# Fitting a minibinder to a DUF6894 protein

The surface this binder covers runs across a pair of strands, an acidic loop and one side of a helix, mixing greasy side chains with exposed aspartates. It belongs to a DUF6894 family protein from Hyphomicrobiales, and the binder is a helical miniprotein of 91 residues. Every structure and outcome here is computed rather than measured.

Target sequence: MPHYFFDIQDDHHCAYDDIGFDCDDVEAVRCHALAALPTLARDAGPDGDRQVISVLVRDAEGGRILKASLTLTVEWDETAGSPPDDPSS

Starting binder: QNHKEFIALIIAIILLFLAFKKKIDKDKKNPPETKIEFHLAILKRIKWFFDKNGDNSKFKEKFREILKAFVNGDDDDALKALIDFFIKIAQ

Folding the sequences together gives this model.
């Protein structure tokens, strides 16, 4: 079973994966990278009004396979110039 | 100081592992996405800890051994190894 490495990148850091996972094929790799992004975003927590988290996948020979990214954004309305303290919901 | 933050990291990893183990056991399969999600979450926490607190190659290497056990070994064996490491450093 082919072996792949899933590096994690955000705006400030890169976490290199030197252990990796065995995956059946590149479609499984794509699904795993996409499935991991929401969990990584939740684990990172809030980080300003724009945040990008990426998973870069390499094969055992260092060849790049894909990069999957998740972008989280917050847009403020004009009447809410600053964040409210605690809206009732 | 560094010791307290290191213990907090290990506790967070144990709690994260227990949460993912419940998901894996409930599914009765070893779903690839759950294992990869867990691996990446732990890898990220470890890397960011050492970026923030300085590189301690002794502890960093021990964490790599534990993470490898999580990814490639039996989940119960990996959890046991993490708990044993926590006990050693808490003493």
């Amino acid at each position: 079973m082919p072996h792949y490495f899933f590096d994690i990148q955000d705006d400030h850091h890169c976490a290199y994966d030197d252990i990796g996972f065995d995956c059946d094929d590149v479609e499984a790799v794509r699904c795993h990278a996409l499935a991991a992004l929401p969990t990584l975003a939740r684990d990172a927590g809030p980080d300003g009004d724009r945040q990008v988290i990426s998973v870069l996948v390499r094969d055992a020979e260092g060849g790049r396979i894909l990069k999957a990214s998740l972008t989280l954004t917050v847009e403020w309305d004009e009447t809410a110039g600053s964040p409210p303290d605690d809206p009732s919901s | 100081q560094n010791h307290k933050e290191f213990i907090a990291l290990i506790i967070a990893i144990i709690l994260l592992f227990l949460a993912f183990k419940k998901k894996i056991d409930k599914d009765k399969k070893n779903p690839p996405e759950t294992k990869i999600e867990f691996h990446l979450a732990i890898l990220k926490r470890i890397k960011w800890f050492f970026d923030k607190n300085g590189d301690n190659s002794k502890f960093k290497e021990k964490f790599r051994e534990i993470l490898k056990a999580f990814v490639n070994g039996d989940d119960d064996d990996a959890l046991k190894a993490l708990i044993d490491f926590f006990i050693k450093i808490a003493q």

The binder lays its second helix across the site, while its third rests on the loop near target Ile19. Each mutant carries one or two substitutions in the binder and is compared with the template, the best design up to that point.

## Helices 2 and 3 against the target

Should we prioritize L43T with R45V when choosing binders to make? Binder Leu43 lies against target Asp17, and binder Arg45 forms a salt bridge with target Asp43.

Result: No, predicted binding falls. The mutant has no reliable docked position. Valine cannot keep the salt bridge, and both new residues are β-branched, which helices tolerate poorly, so either could be responsible.

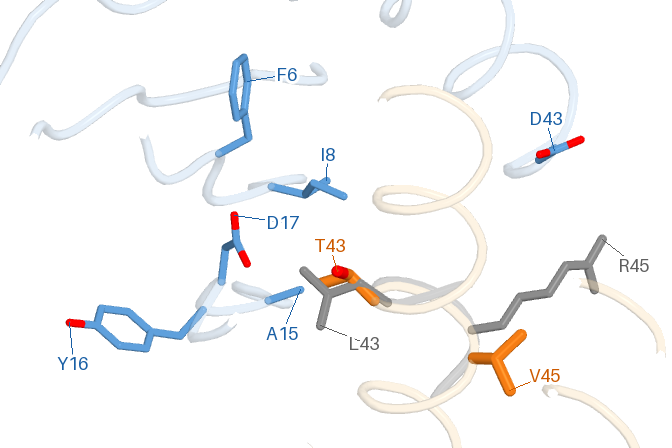
L43T and R45V near target Asp17 and Asp43, with old side chains in gray, new ones in orange and target residues in blue. These views use one predicted model apiece and draw its polar contacts as dashes; only those that persist from model to model count as bonds in the text.

Binder Ile36 sits against target Phe21 and His32, and binder Trp48 against target Asp10 and His13. Were the binder to carry I36L and W48L, how would it fare?

Result: Worse than the template, by prediction, with an uncertain placement. Both positions stay hydrophobic, so shape may be the issue, though the two effects cannot be separated.

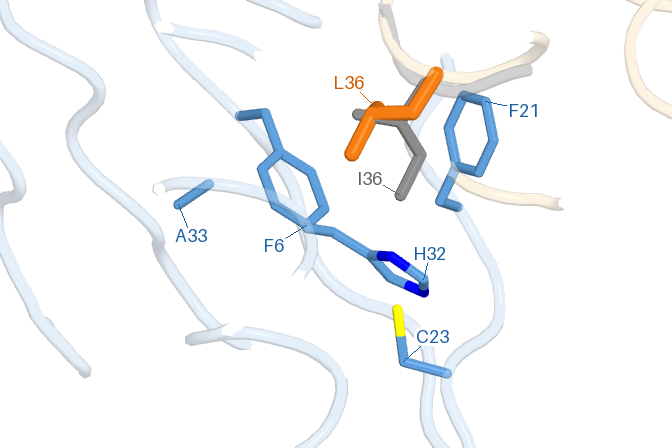
I36L beside target Phe6, Phe21 and His32.

On helix 3, binder Leu67 touches target Ile19. Claim: the L67W mutant and the template bind about equally. True or false?

Result: False; the mutant is predicted to bind worse, and its pose is unresolved. A bulky indole may not fit where leucine meets the loop.

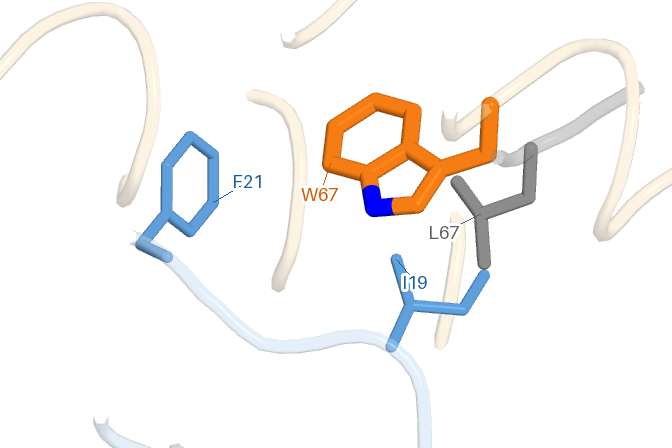
L67W, laid onto the template's pose, with target Ile19 and Phe21.

## The target's helix and the rims of the site

Consider A41L, at a binder alanine that only grazes target Leu40 and Asp43. Does it raise, lower or preserve binding?

Result: It raises predicted binding. Leu41 now rests against target Asp43, as does binder Lys44. The longer side chain probably fills space beside the target's helix that alanine leaves open. This mutant becomes the template.

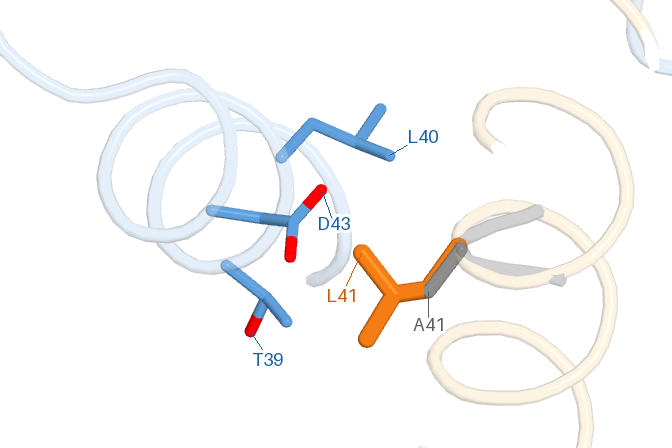
A41L beside target Thr39, Leu40 and Asp43.

Binder His39 hydrogen-bonds to target Asp17 and touches target Ile19 and Phe21, while binder Trp48 covers target Asp10 and His13. Should we prioritize H39K with W48L?

Result: No, binding is expected to fall. The mutant cannot be placed with confidence. W48L has now appeared in two weaker mutants, which makes it a suspect, but it had a partner both times.

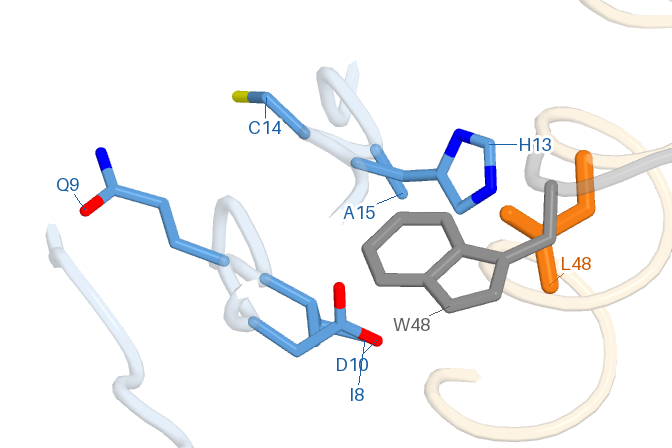
W48L among target Asp10, His13, Cys14 and Ala15.

How would the binder fare with K35Y and E37H? Binder Lys35 leans on target Phe21, and binder Glu37 skims target Ala35, Ala36 and Thr39.

Result: It is predicted to do worse than the template. His37 nestles against both target alanines and hydrogen-bonds to their backbone and to target Thr39, while Tyr35 hardly reaches target Phe21. Losing the lysine may outweigh those gains; extra hydrogen bonds do not guarantee a better design.

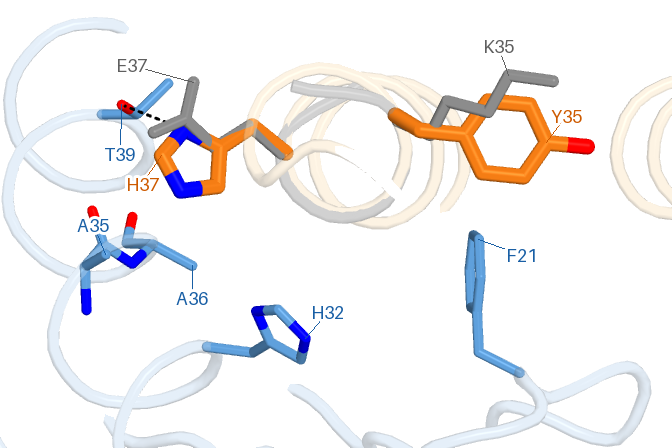
E37H and K35Y with target Phe21, Ala35, Ala36 and Thr39.

Binder Trp48 meets target Asp10 and His13. Binder Arg64 touches target Ile19 and holds target Asp18 by a salt bridge and a backbone hydrogen bond. Claim: W48A with R64N binds about as well as the template. True or false?

Result: False; modelled binding is worse. Ala48 keeps only target His13, and Asn64 only target Ile19. Binder Leu41 and Leu43 pick up target Thr39 and Ala15, respectively, but binder Lys44 leaves target Leu40 and Asp43. Giving up the charge pair with the acidic loop is a plausible cost, though it is not tested alone.

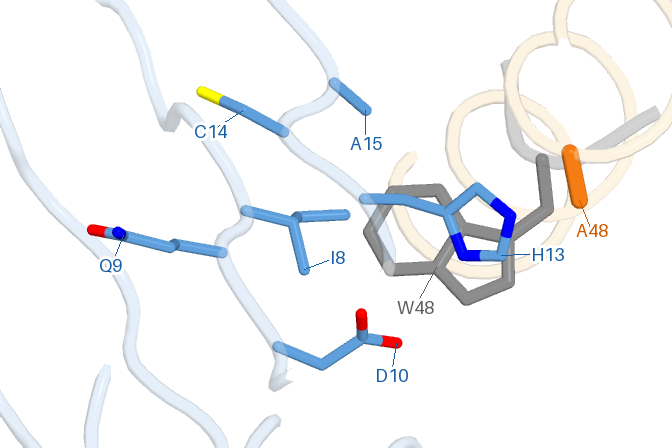
W48A near target Asp10, His13, Cys14 and Ala15.

## The middle of helix 2

Consider K35F with L40M. Binder Lys35 contacts target Phe21, and binder Leu40 sits on target Phe6 and Ile8. Does the pair raise, lower or preserve binding?

Result: It lowers predicted binding sharply, and no dependable pose emerges. Flexible methionine may fit that hydrophobic patch less snugly than leucine, and a ring at position 35 could add to the loss.

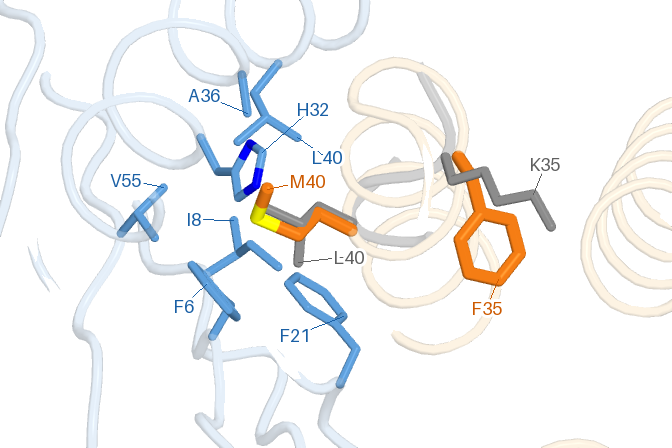
L40M and K35F with target Phe6, Ile8 and Phe21.

Should we prioritize F20Q with L41A? Binder Phe20, on helix 1, just brushes target Thr39, and binder Leu41 lies against target Asp43.

Result: No, predicted binding falls a long way, and the docking is uncertain. L41A undoes the earlier gain. Phe20 contributes little to the interface, so any further cost of F20Q may come from loosening the binder's own fold.

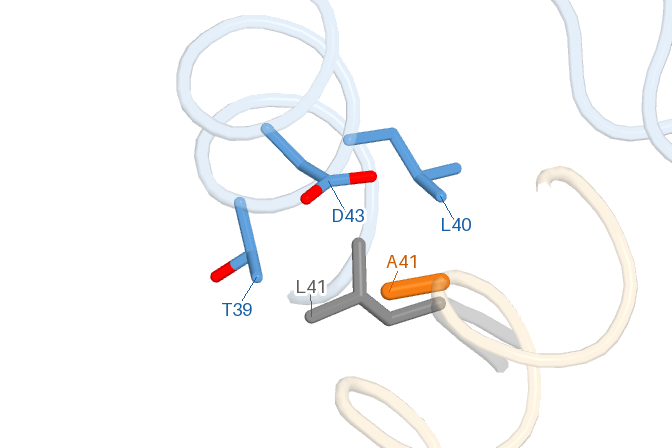
L41A next to target Thr39, Leu40 and Asp43.

Binder Leu40 covers target Phe6 and Ile8, and binder Leu43 adjoins target Asp17. Were the binder to carry L40G and L43Q, how would it compare?

Result: Far worse than the template, in the prediction, and without a trustworthy pose. Glycine removes the side chain over the hydrophobic patch and tends to weaken helices. It is the likelier cause, although glutamine may contribute.

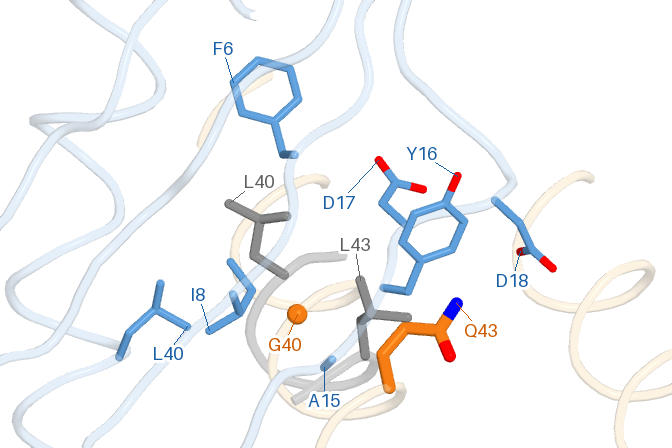
L43Q and L40G near target Phe6, Ile8, Ala15 and Asp17.

L41S replaces the binder leucine that rests on target Asp43. Claim: this mutant and the template bind about equally. True or false?

Result: False; it is expected to bind worse, and its position on the target is unclear. Serine can hydrogen-bond to aspartate in principle, but like alanine it is short. Position 41 seems to reward reach and nonpolar bulk.

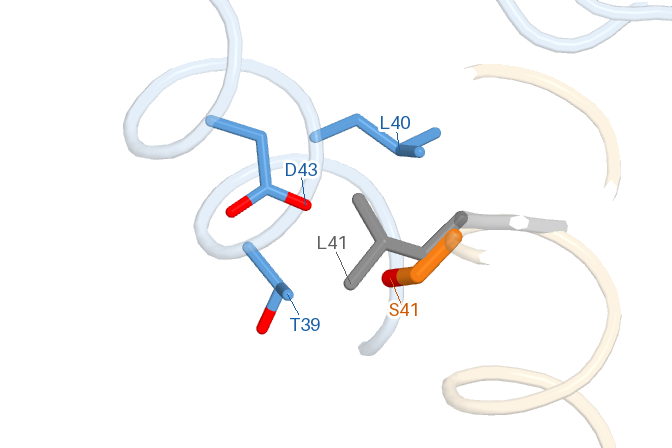
L41S facing target Thr39, Leu40 and Asp43.

Consider L40F with W48F, replacing the binder leucine on target Phe6 and Ile8 and the tryptophan on target Asp10 and His13. Does predicted binding rise, fall or hold?

Result: It falls steeply, with no convincing docked arrangement. Phenylalanine is hydrophobic enough for the patch under position 40, but its rigid ring may be the wrong shape. The share due to W48F is unknown.

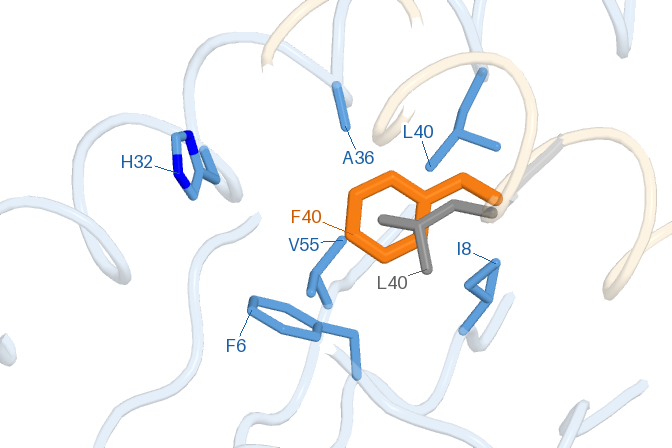
L40F with target Phe6, Ile8, Ala36 and Leu40.

## The strands and the acidic loop

Binder Ile36 contacts target Phe21 and His32, and binder Leu43 lies against target Asp17. Should we prioritize I36V with L43R?

Result: Yes, predicted binding rises greatly. Val36 keeps both of isoleucine's partners. Arg43 forms a salt bridge with target Asp17 and hydrogen-bonds to the backbone of target Phe6 and Ala15.

The surroundings shift too. Binder Pro31 meets target Phe21 and Cys23, and the two chains' Leu40 residues touch, while binder His39 and Leu67 slip off target Ile19 and binder Lys44 leaves target Asp43. Arginine offers a combination of charge and reach that leucine, threonine and glutamine lack, which could explain the gain, but I36V may also help. Both substitutions enter the template.

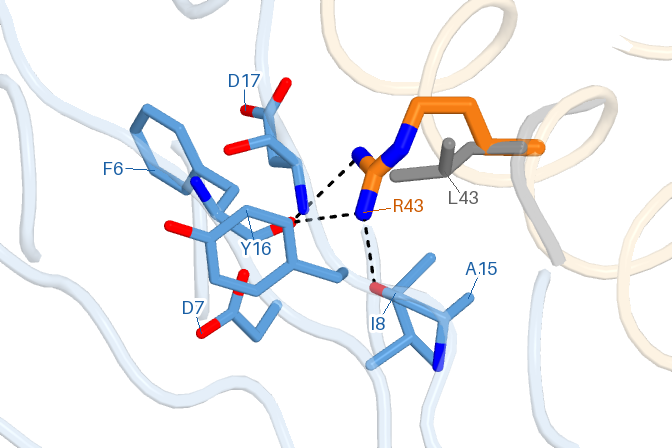
L43R with target Phe6, Ala15, Tyr16 and Asp17.

In this template, binder Lys35 only grazes target Phe21. Binder Trp48 spreads over target Ile8, Asp10, His13, Cys14 and Ala15, with a hydrogen bond to Asp10. How would the binder fare with K35R and W48V?

Result: Better than the template, by prediction. Arg35 still only grazes target Phe21, and Val48 touches just target His13. However, binder Lys44 now forms a salt bridge with target Asp10 and lies against His13. Binder Leu41 trades target Leu40 for Thr39, and binder Leu40 loses target Leu40 and Val55.

Removing the indole may open a path for Lys44. Size cannot be the whole story, since the mutants with alanine or leucine at 48 did worse, albeit with other partners and templates. Both substitutions are carried forward.

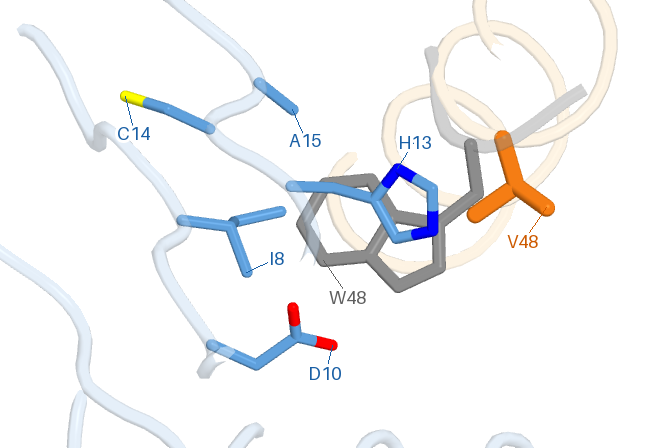
W48V beside target Ile8, Asp10 and His13.

H39G removes a binder histidine whose remaining contact is with target Phe21. Claim: the mutant and the template bind about equally. True or false?

Result: True, they are predicted to be about equal. Gly39 scarcely meets target Phe21, and binder Leu41 loses target Thr39. With Arg43 now engaging target Asp17, the histidine appears dispensable. There is no gain, so the template keeps it.

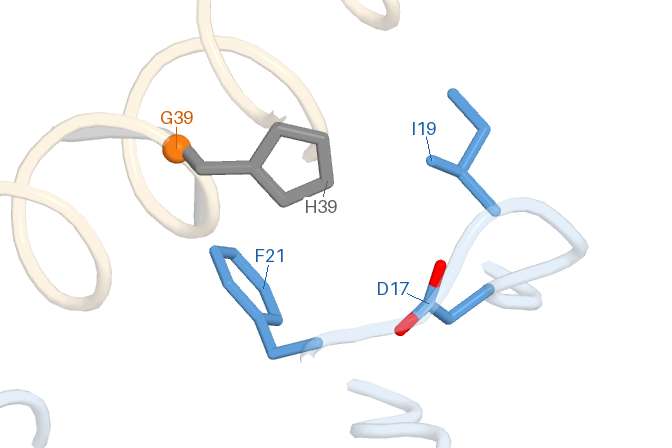
H39G near target Asp17, Ile19 and Phe21.

Consider R35H, at a binder arginine in only glancing contact with target Phe21. Does it raise, lower or preserve binding?

Result: It lowers computed binding. His35 makes the same faint contact, so the contacts do not explain the drop. A positive charge may help near this acidic surface, which would also fit the weaker mutants carrying tyrosine or phenylalanine here.

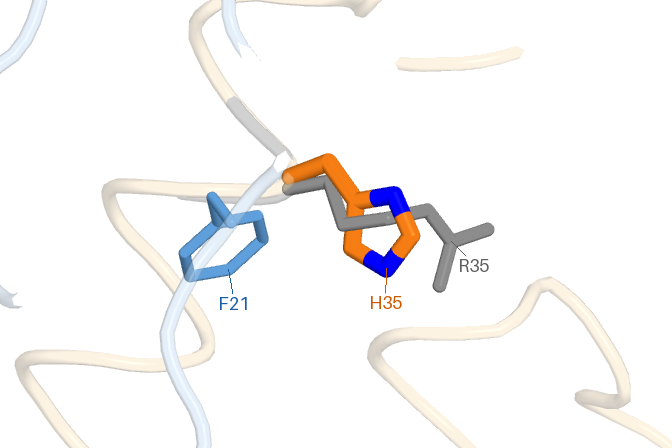
R35H next to target Phe21.

## Around target Phe6, Ile8 and Ile19

Should we prioritize L40I with K47I? Binder Leu40 sits on target Phe6 and Ile8, and binder Lys47 lies along target Cys14 and Ala15.

Result: No, predicted binding falls heavily. Ile40 keeps both partners and adds target Ala36 and Leu40, while Ile47 retains only target Ala15. Binder Val36 also reaches target Phe6, and binder Lys44 reaches target Leu40. The added contacts do not account for the loss. Two β-branched residues may strain the helix, or the lysine's charge may be missed.

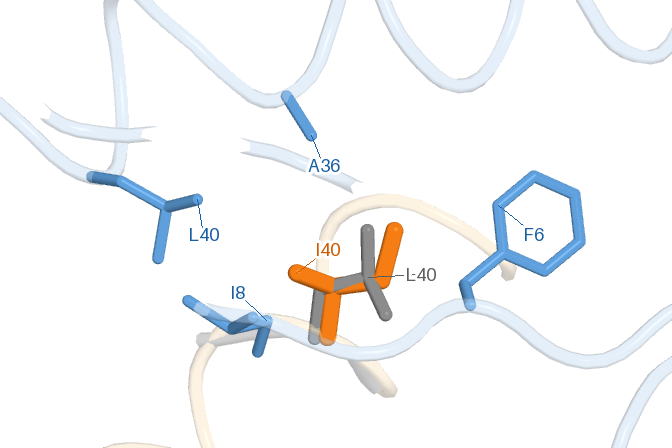
L40I with target Phe6, Ile8, Ala36 and Leu40.

Binder Leu67 is once again in contact with target Ile19. Were the binder to carry L67F, how would it fare?

Result: Worse than the template, according to the prediction. Phe67 still touches target Ile19, but binder Arg43 loses its salt bridge with target Asp17 and gains a hydrogen bond to the backbone of target Tyr16. The ring may nudge the loop out of register, consistent with tryptophan's poor showing here.

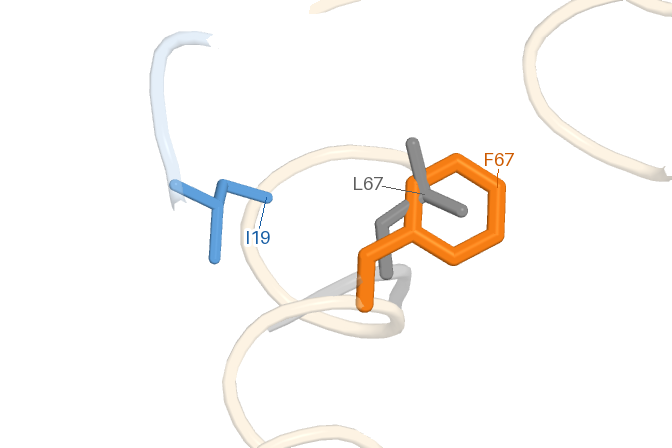
L67F beside target Ile19.

## What this target wants from a binder

The best design combines K35R, I36V, A41L, L43R and W48V. It is predicted to bind far better than the starting binder, with a confidently modelled interface.

Final binder: QNHKEFIALIIAIILLFLAFKKKIDKDKKNPPETRVEFHLLIRKRIKVFFDKNGDNSKFKEKFREILKAFVNGDDDDALKALIDFFIKIAQ

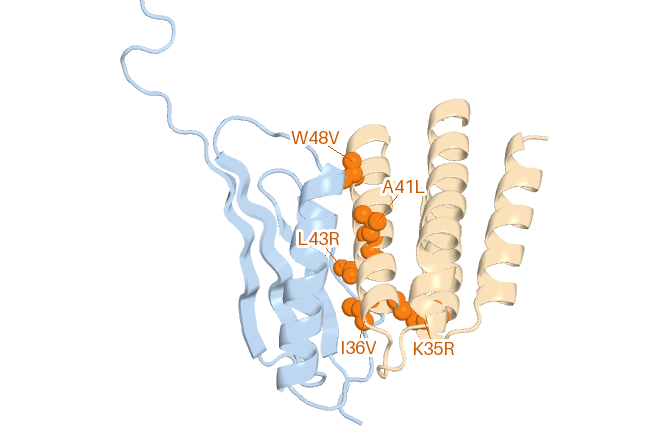
The final complex, with the target in pale blue, the binder in pale orange and side chains that differ from the start as orange spheres.

The predictions favor a hydrophobic center of closely fitted side chains. Binder Leu40 covers target Phe6 and Ile8, and every mutant replacing it does far worse, although each carries a second substitution. Binder Val36 meets target Phe21 and His32, and binder Leu67, Lys68 and Val71 surround target Ile19. Single substitutions support leucine at 41, against target Thr39 and Asp43, and at 67.

Around that center, they favor long, positive side chains facing the target's aspartates: binder Arg43 with Asp17, Lys44 with Asp10, Arg45 with Asp43 and Arg64 with Asp18. Arginine is also preferred to histidine at 35. Valine serves at 48 alongside Arg35, and His39 appears optional in the final design.

The predictions argue against short side chains at 41, aromatic rings at 35 or 67, and replacing Leu40. They also warn against choosing a mutant simply because it touches more of the target.